The target was an alpha/beta fold hydrolase from Pseudomonadota.

Target sequence: MSTFLYGAHVHANDIRQHYLRYGGHGPALILVPGITSPAITWGFVAERLGEKYDVYVLDVRGRGLSSSGPELAYDAETCAQDVNAFAAALNLGSYALLGHSMGARFALSAAALRP

Starting nanobody, numbered sequentially along the chain: EVQLQASGGGLVQPGGSLRLSCAASGITISDYEISWYRQAPGKQREVVATIRSNGVIAYQDSVEGRFTISRDMAKNTVYLQMNSLKPEDTAVYFCNARNRYNPEADYWGQGTQVTVSS

Modelled complex:
């Protein structure tokens, strides 16, 4: 089965964001799943990418083990800001984004909004 | 030669405290991500706490609020303060040092046993 290095939380963009880390070496890569897919369901892809990259699979707000609740905003810009704040909070420096479905929209928006 | 020497384990009653130490040689801990892992009998090894080179800290949910990771740069040592210990915290605890930019930089210390029991 897919084997992540660890799962963890980081405070970024005013929420607790959860991620799974794979590989641990090489260029950083943030995977942004679609809104119906928690980070754990990406294990096969992330494990393969982890052979060459330091891979971070994000739980988008309201999903998996990241913060959720009716008082949070869930618009695309806010979700994109989550991605940028995540990278900043971990001081990843240079990194690539890979998104699927709605996660691709969040990843593209995050790249466009990057501070 | 890189060495990570974990110590401070022992037998303690529920609600008690222990402080684990991971003394490093051969590396400078500020250049590394240092993690405490634990492994209970019959279970997979899991991360407990991590401190990244830039000082960002992460905890496993089950220990957040009870455990505190810290480091002393002058002693080149990383600590895990464990408070309010529970029987489910019983495990062998290991420290790990990792550097993202060096695939050979993935070092493990010897484990130290923590047993929480009446």
């Amino acid at each position: 089965m897919s084997t992540f290095l660890y799962g963890a939380h980081v405070h970024a963009n005013d929420i607790r964001q959860h991620y799974l880390r794979y590989g641990g070496h090489g260029p950083a890569l943030i995977l942004v799943p679609g809104i119906t897919s928690p980070a754990i369901t990406w294990g096969f892809v992330a494990e393969r990418l982890g052979e060459k990259y330091d891979v971070y699979v994000l739980d988008v707000r309201g999903r998996g083990l990241s913060s959720s609740g009716p008082e949070l905003a869930y618009d695309a810009e806010t979700c994109a800001q989550d991605v940028n704040a995540f990278a900043a909070a971990l001081n990843l420096g240079s990194y690539a984004l890979l998104g699927h479905s709605m996660g691709a929209r969040f990843a593209l928006s995050a790249a466009a909004l990057r501070p | 030669e890189v060495q990570l020497q974990a110590s401070g384990g022992g037998l303690v009653q529920p609600g008690g405290s222990l402080r684990l130490s991971c003394a490093a040689s051969g590396i400078t801990i500020s250049d590394y991500e240092i993690s405490w892992y634990r492994q209970a009998p019959g279970k997979q090894r899991e991360v407990v706490a991590t401190i990244r080179s830039n000082g960002v800290i992460a905890y496993q949910d089950s220990v957040e609020g009870r455990f505190t990771i810290s480091r002393d740069m002058a002693k080149n040592t990383v600590y895990l303060q464990m408070n309010s210990l529970k029987p489910e915290d019983t495990a062998v605890y290991f420290c790990n040092a990792r550097n993202r930019y060096n695939p050979e930089a993935d070092y493990w210390g010897q484990g130290t046993q923590v047993t929480v029991s009446s």

All structures here were modeled, and every binding effect is a prediction drawn from them, not a measurement.

When Y59D was introduced into the binder's CDR2, predicted binding improved greatly. The starting nanobody had no reliable placement on the target, whereas D59 made a backbone-to-backbone hydrogen bond with target H9 and a salt bridge with target R16. Both lie in strands, and the charge pair probably anchored the binder against them. This mutant became the working design.

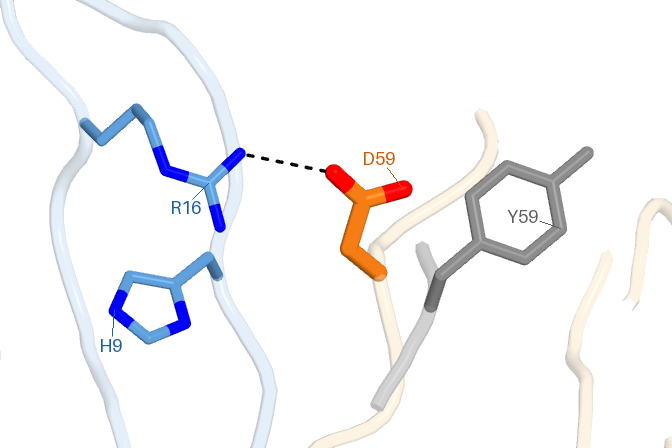
Y59D beside target H9 and R16, with the old side chain in gray, the new one in orange and target residues in blue. Throughout, dashed lines are the polar contacts of just the one model drawn; the text goes by what most predictions agree on, which may be fewer bonds.

Given E33D in CDR1, the model expected greatly diminished binding. E33 had formed a salt bridge with target R21, and the mutant could not be placed with confidence. Aspartate keeps the charge but is one methylene shorter, so it may have fallen short of the arginine. E33 stayed.

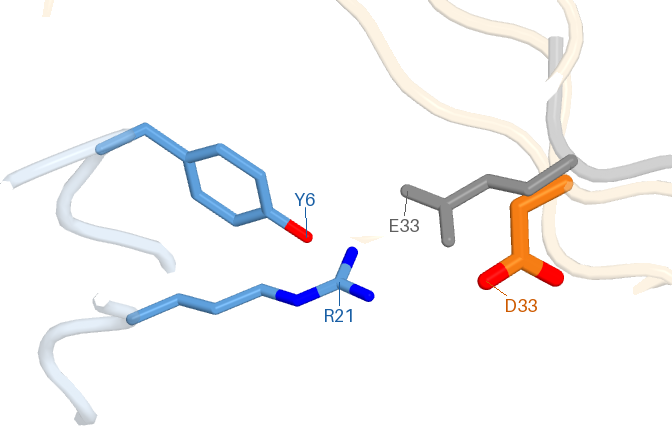
E33D with target Y6 and R21.

The predicted outcome of R98Q in CDR3 was a less stable complex. R98 had rested against target loop residues G24 and H25, while glutamine only grazed these and target R21. The shorter polar side chain seemed to cover the loop less well, and R98 was kept.

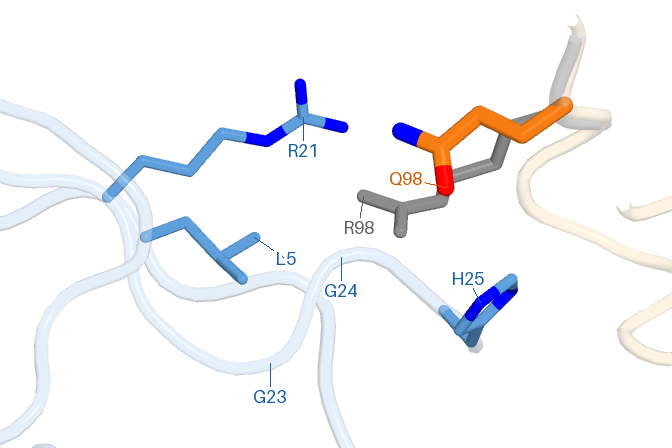
R98Q among target R21, G24 and H25.

T50S in CDR2 was about binding-neutral in the model. T50 had only brushed target Y6, and serine made no lasting contact, so the missing methyl group had probably contributed little. The mutation was not adopted.

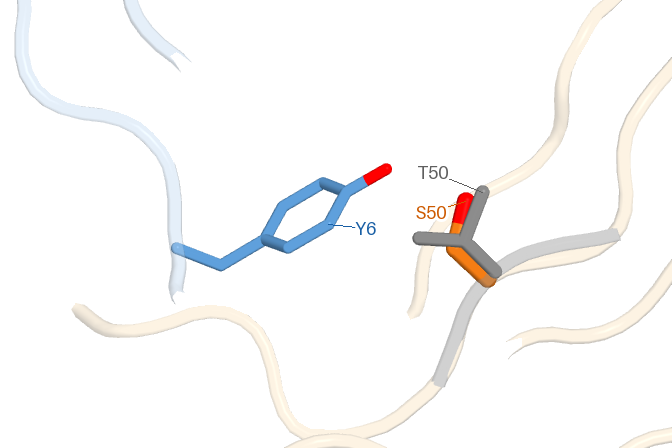
T50S next to target Y6.

Once R100E and Y101H were in CDR3, predicted affinity was essentially unchanged. R100 had lain against target H25, formed a salt bridge with target D54 and hydrogen-bonded to the target backbone at G26 and L92. E100 instead hydrogen-bonded to target N91, and position 101 stayed marginal. Binder N54 and R98 gained hydrogen bonds to the target backbone at A89 and G24, which may have offset the losses. Neither mutation was kept.

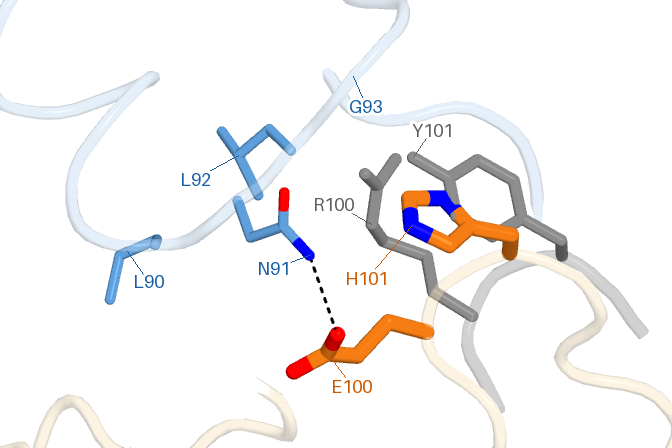
R100E and Y101H near target N91, L92 and G93, with the old binder overlaid on the new pose.

With R98L and P103T introduced into CDR3, modeled binding stayed about the same. Leucine lay against target G24 and H25 as arginine had, while T103 gave up proline's contact with target H25. Taken with R98Q, this suggested that covering the loop mattered more than charge at position 98, although R98L was not tested alone. The working design did not change.

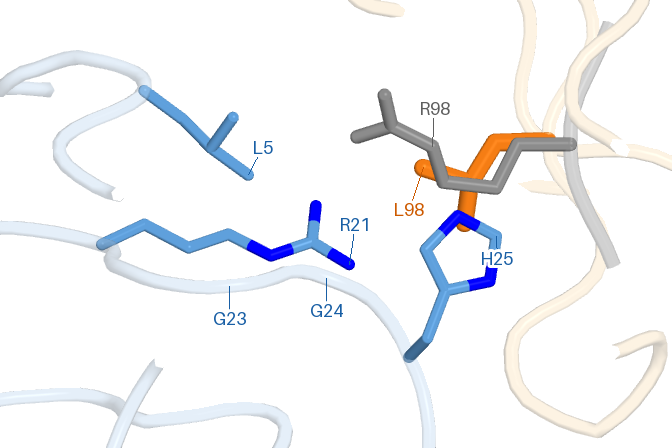
R98L with target R21, G24 and H25.

Given A58I and D59Y in CDR2, the model expected much weaker binding. A58 had sat against target Y19, and D59 had held target H9 and R16, but the mutant had no dependable pose. Restoring the starting tyrosine removed the salt bridge, and isoleucine may have added crowding. Their effects could not be separated, and both were dropped.

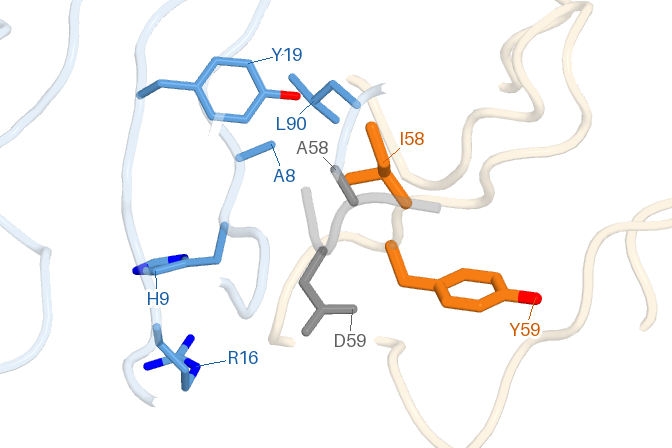
A58I and D59Y with target H9, R16 and Y19.

The computed outcome of N54T with D59Y in CDR2 was a strongly destabilized complex. T54 still lay against target N91, but Y59 only skimmed target A8 and H9, losing the backbone bond and the salt bridge. Nearby, binder Q60 and D61 lost their holds on target Y6 and G7. Binder E64 paired with target R16 instead, without rescuing the mutant. The contacts pointed to D59Y as the likelier cause, and neither mutation was kept.

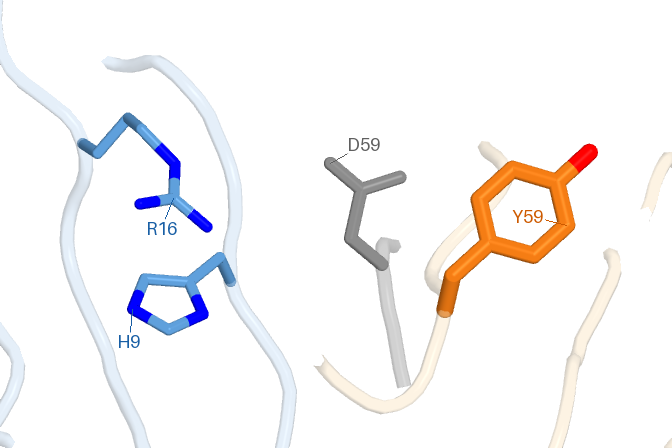
D59Y beside target H9 and R16.

R100H with P103R in CDR3 was a predicted gain for binding. H100 lost the salt bridge with target D54 but stayed against it and target H25, kept the backbone bond with target G26 and added a hydrogen bond to the backbone of target G24. R103 lay on target H25 as proline had, and also hydrogen-bonded to the backbone of target E51, something proline has no donor for. This mutant could not apportion the credit, and both mutations entered the working design.

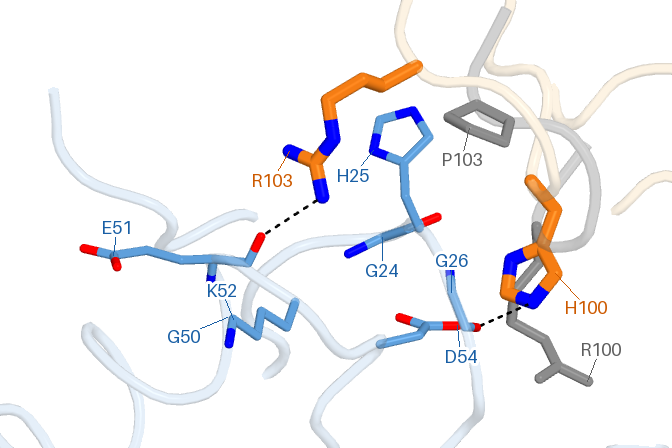
R100H and P103R among target G24, H25, G26, E51 and D54.

Once R52F was in CDR2, predicted affinity was higher. R52 had hydrogen-bonded to target Y56 but sat close to the positive charge of target R21. F52 settled against target L90, at the end of a helix, and binder N54 gained a hydrogen bond to the backbone of target A89. Trading repulsion for a hydrophobic contact apparently outweighed the lost bond and some lost packing elsewhere. R52F was carried forward.

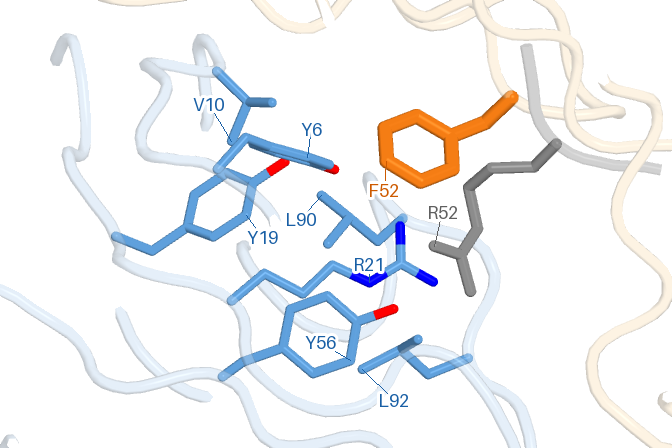
R52F with target R21, Y56 and L90.

When V56G was introduced into CDR2, predicted binding stayed about the same. Binder V56 had only brushed target V10 and A89, and glycine remained in faint contact with the latter. The side chain appeared dispensable, but the working design retained valine.

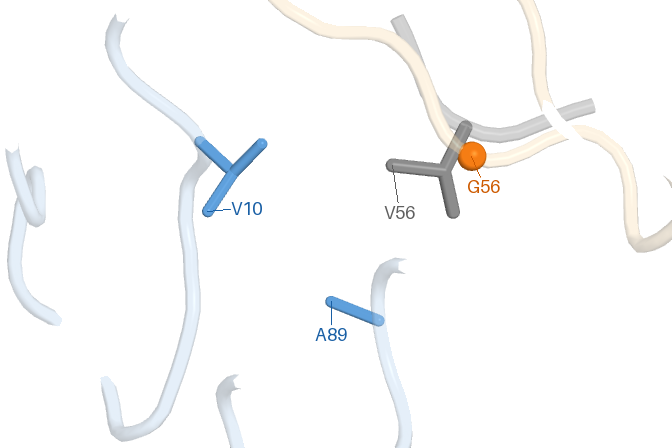
V56G near target V10 and A89.

Given A58M in CDR2, the model expected sharply diminished binding. A58 had lightly touched target A8, H9, V10 and Y19, and with methionine no convincing pose emerged. Those light contacts probably marked a tight space beside the D59 anchor, a reading that also fit the earlier mutant containing A58I. Alanine stayed.

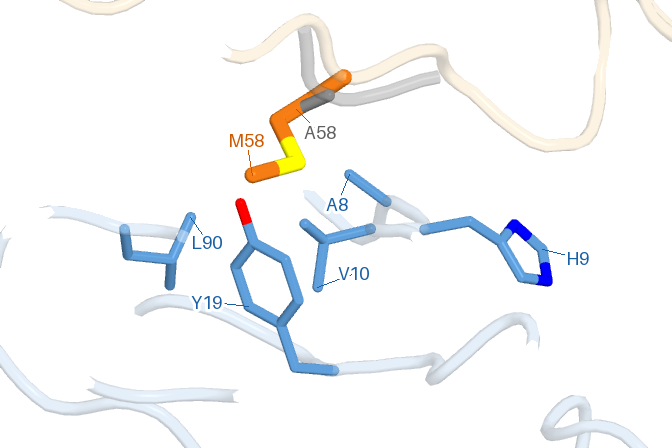
A58M among target A8, H9, V10 and Y19.

The predicted outcome of the CDR3 reversion R103P was a less stable complex. R103 had pressed against target H25, whereas proline only grazed target H25 and G26. Because H100 remained, this isolated a contribution from R103, plausibly through its longer reach along the loop. R103 was retained.

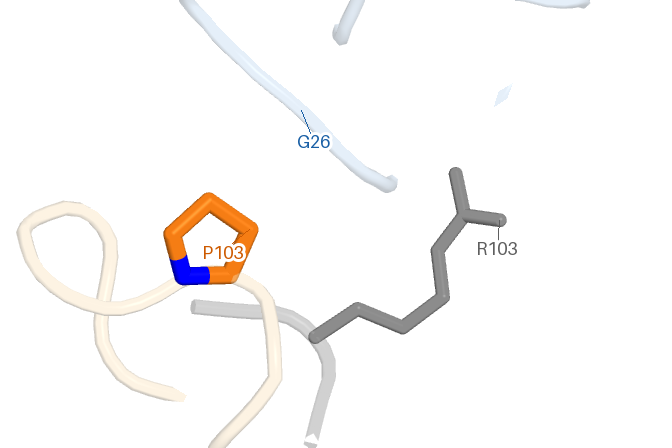
R103P near target G26, with the old binder overlaid on the new pose.

D59A in CDR2 was a large predicted loss for binding. The pose in which D59 held target H9 and R16 gave way to an uncertain one. Alanine can make the same backbone bond and is too small to crowd the site, so the missing carboxylate was the likely cause. The mutation was discarded.

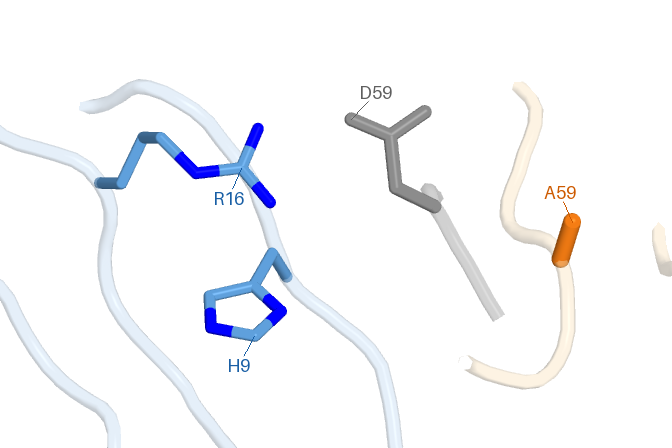
D59A beside target H9 and R16.

Once Y101W was in CDR3, computed affinity was roughly unchanged. Y101 had made no consistent contact, while the larger tryptophan ring lay on target G26 and P27. The contacts did not explain why this brought no benefit, and Y101 stayed.

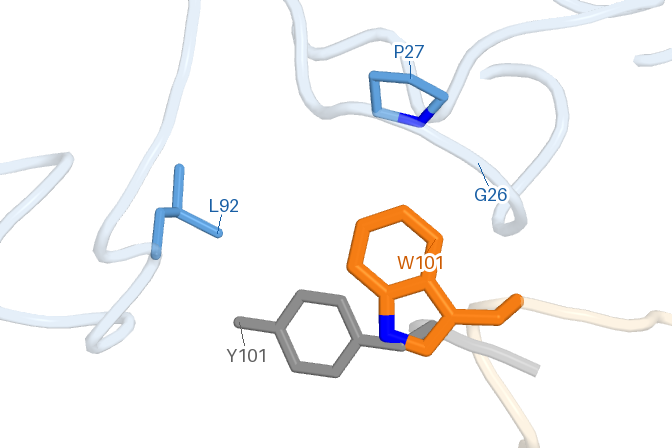
Y101W with target G26, P27 and L92.

With F52L and D59N introduced into CDR2, predicted binding weakened greatly. L52 still met target L90, and N59 kept the backbone bond with target H9, but the salt bridge with target R16 was gone. Asparagine is close to aspartate in shape, which implicated the lost charge, although a cost from the smaller leucine could not be excluded. Both mutations were dropped.

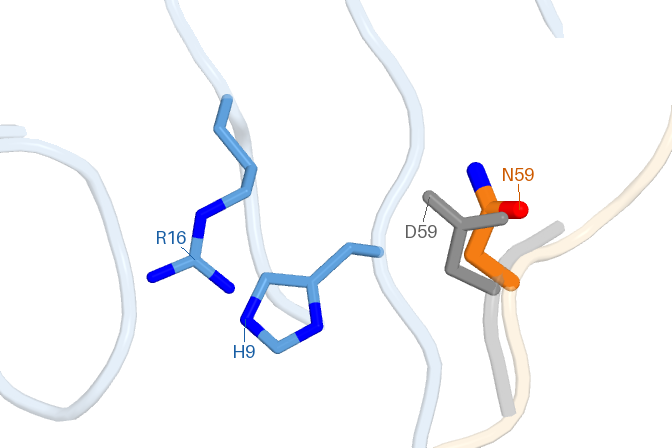
D59N beside target H9 and R16.

Given D59K in CDR2 and N99Q in CDR3, the model expected far weaker binding. The mutant had no trustworthy placement. N99 had only skimmed target H25, whereas D59 had paired with target R16, so putting a positive charge opposite that arginine was the more plausible cause. Neither mutation was adopted.

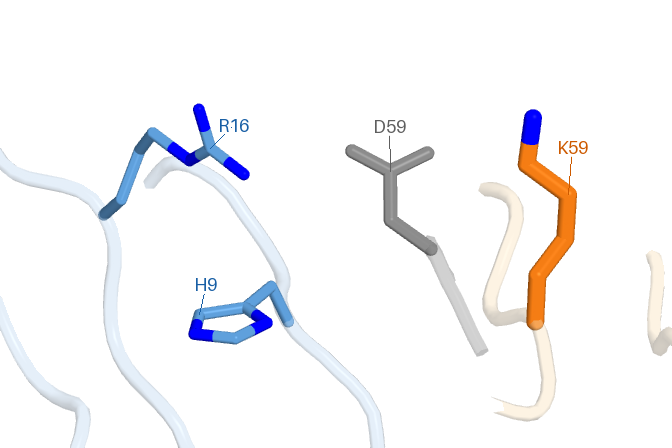
D59K beside target H9 and R16.

The modeled outcome of D59Q in CDR2 was a severely destabilized complex. No reliable pose replaced the one held at target H9 and R16. Glutamine can hydrogen-bond but is neutral and longer, which suggested that polarity alone was not enough here. D59 stayed.

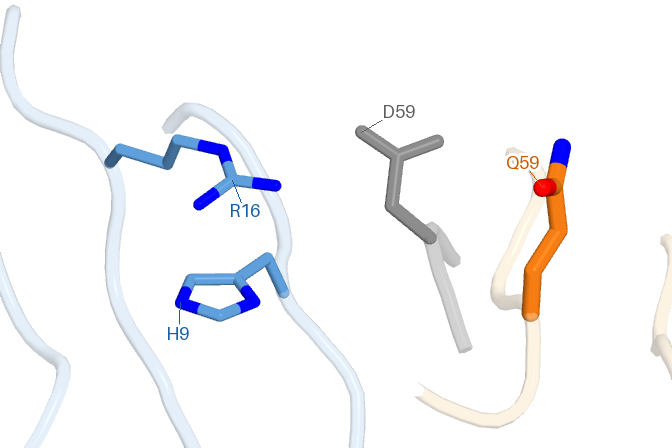
D59Q beside target H9 and R16.

H100Y in CDR3 was predicted to be about binding-neutral. H100 had made a backbone-to-backbone hydrogen bond with target G26, while tyrosine only brushed target G26 and L90. As with the mutant containing R100E, the position appeared tolerant of quite different side chains. H100 was kept.

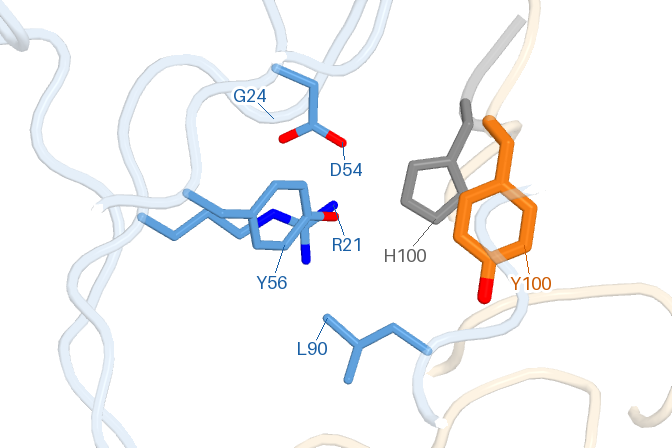
H100Y with target G24, D54 and L90.

The best design overall carried R52F, Y59D, R100H and P103R. It had a confidently modeled interface and was predicted to bind far better than the starting nanobody.

Final sequence: EVQLQASGGGLVQPGGSLRLSCAASGITISDYEISWYRQAPGKQREVVATIFSNGVIADQDSVEGRFTISRDMAKNTVYLQMNSLKPEDTAVYFCNARNHYNREADYWGQGTQVTVSS

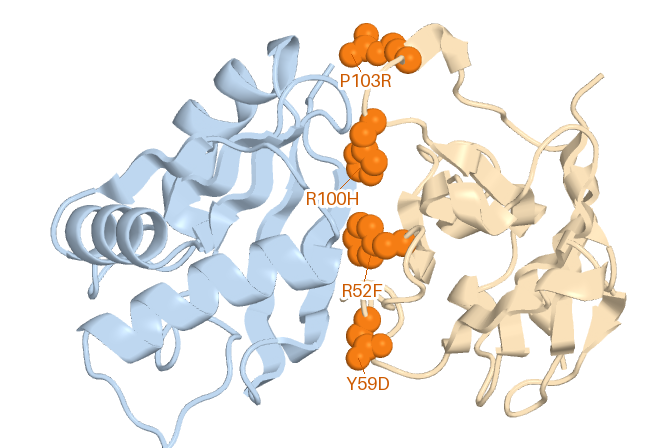
The whole final complex, with the target in pale blue, the binder in pale orange and side chains that differ from the start as orange spheres.

Above all, the predictions favored two acidic binder residues facing target arginines: aspartate at 59 for R16 and glutamate at 33 for R21. Every mutant that replaced D59 fared far worse, as did shortening E33. Around D59, the binder's framework extended the interface, with V47 against target L5 and Y6, Q60 against target Y6, and D61 hydrogen-bonded to target G7 and H18.

They also favored a small residue at binder position 58 and a hydrophobic one, phenylalanine, at 52 against target L90, with binder N54 bonded to the nearby backbone of target A89. The target loop at G24 and H25 was best covered by arginine at binder position 103 and arginine, or possibly leucine, at 98, supported by binder D106. Binder positions 50, 56, 100 and 101 tolerated the substitutions tried. The changes to avoid, on these predictions, were a neutral or positive residue at 59, a shorter acid at 33, bulk at 58, arginine at 52, glutamine at 98 and proline at 103.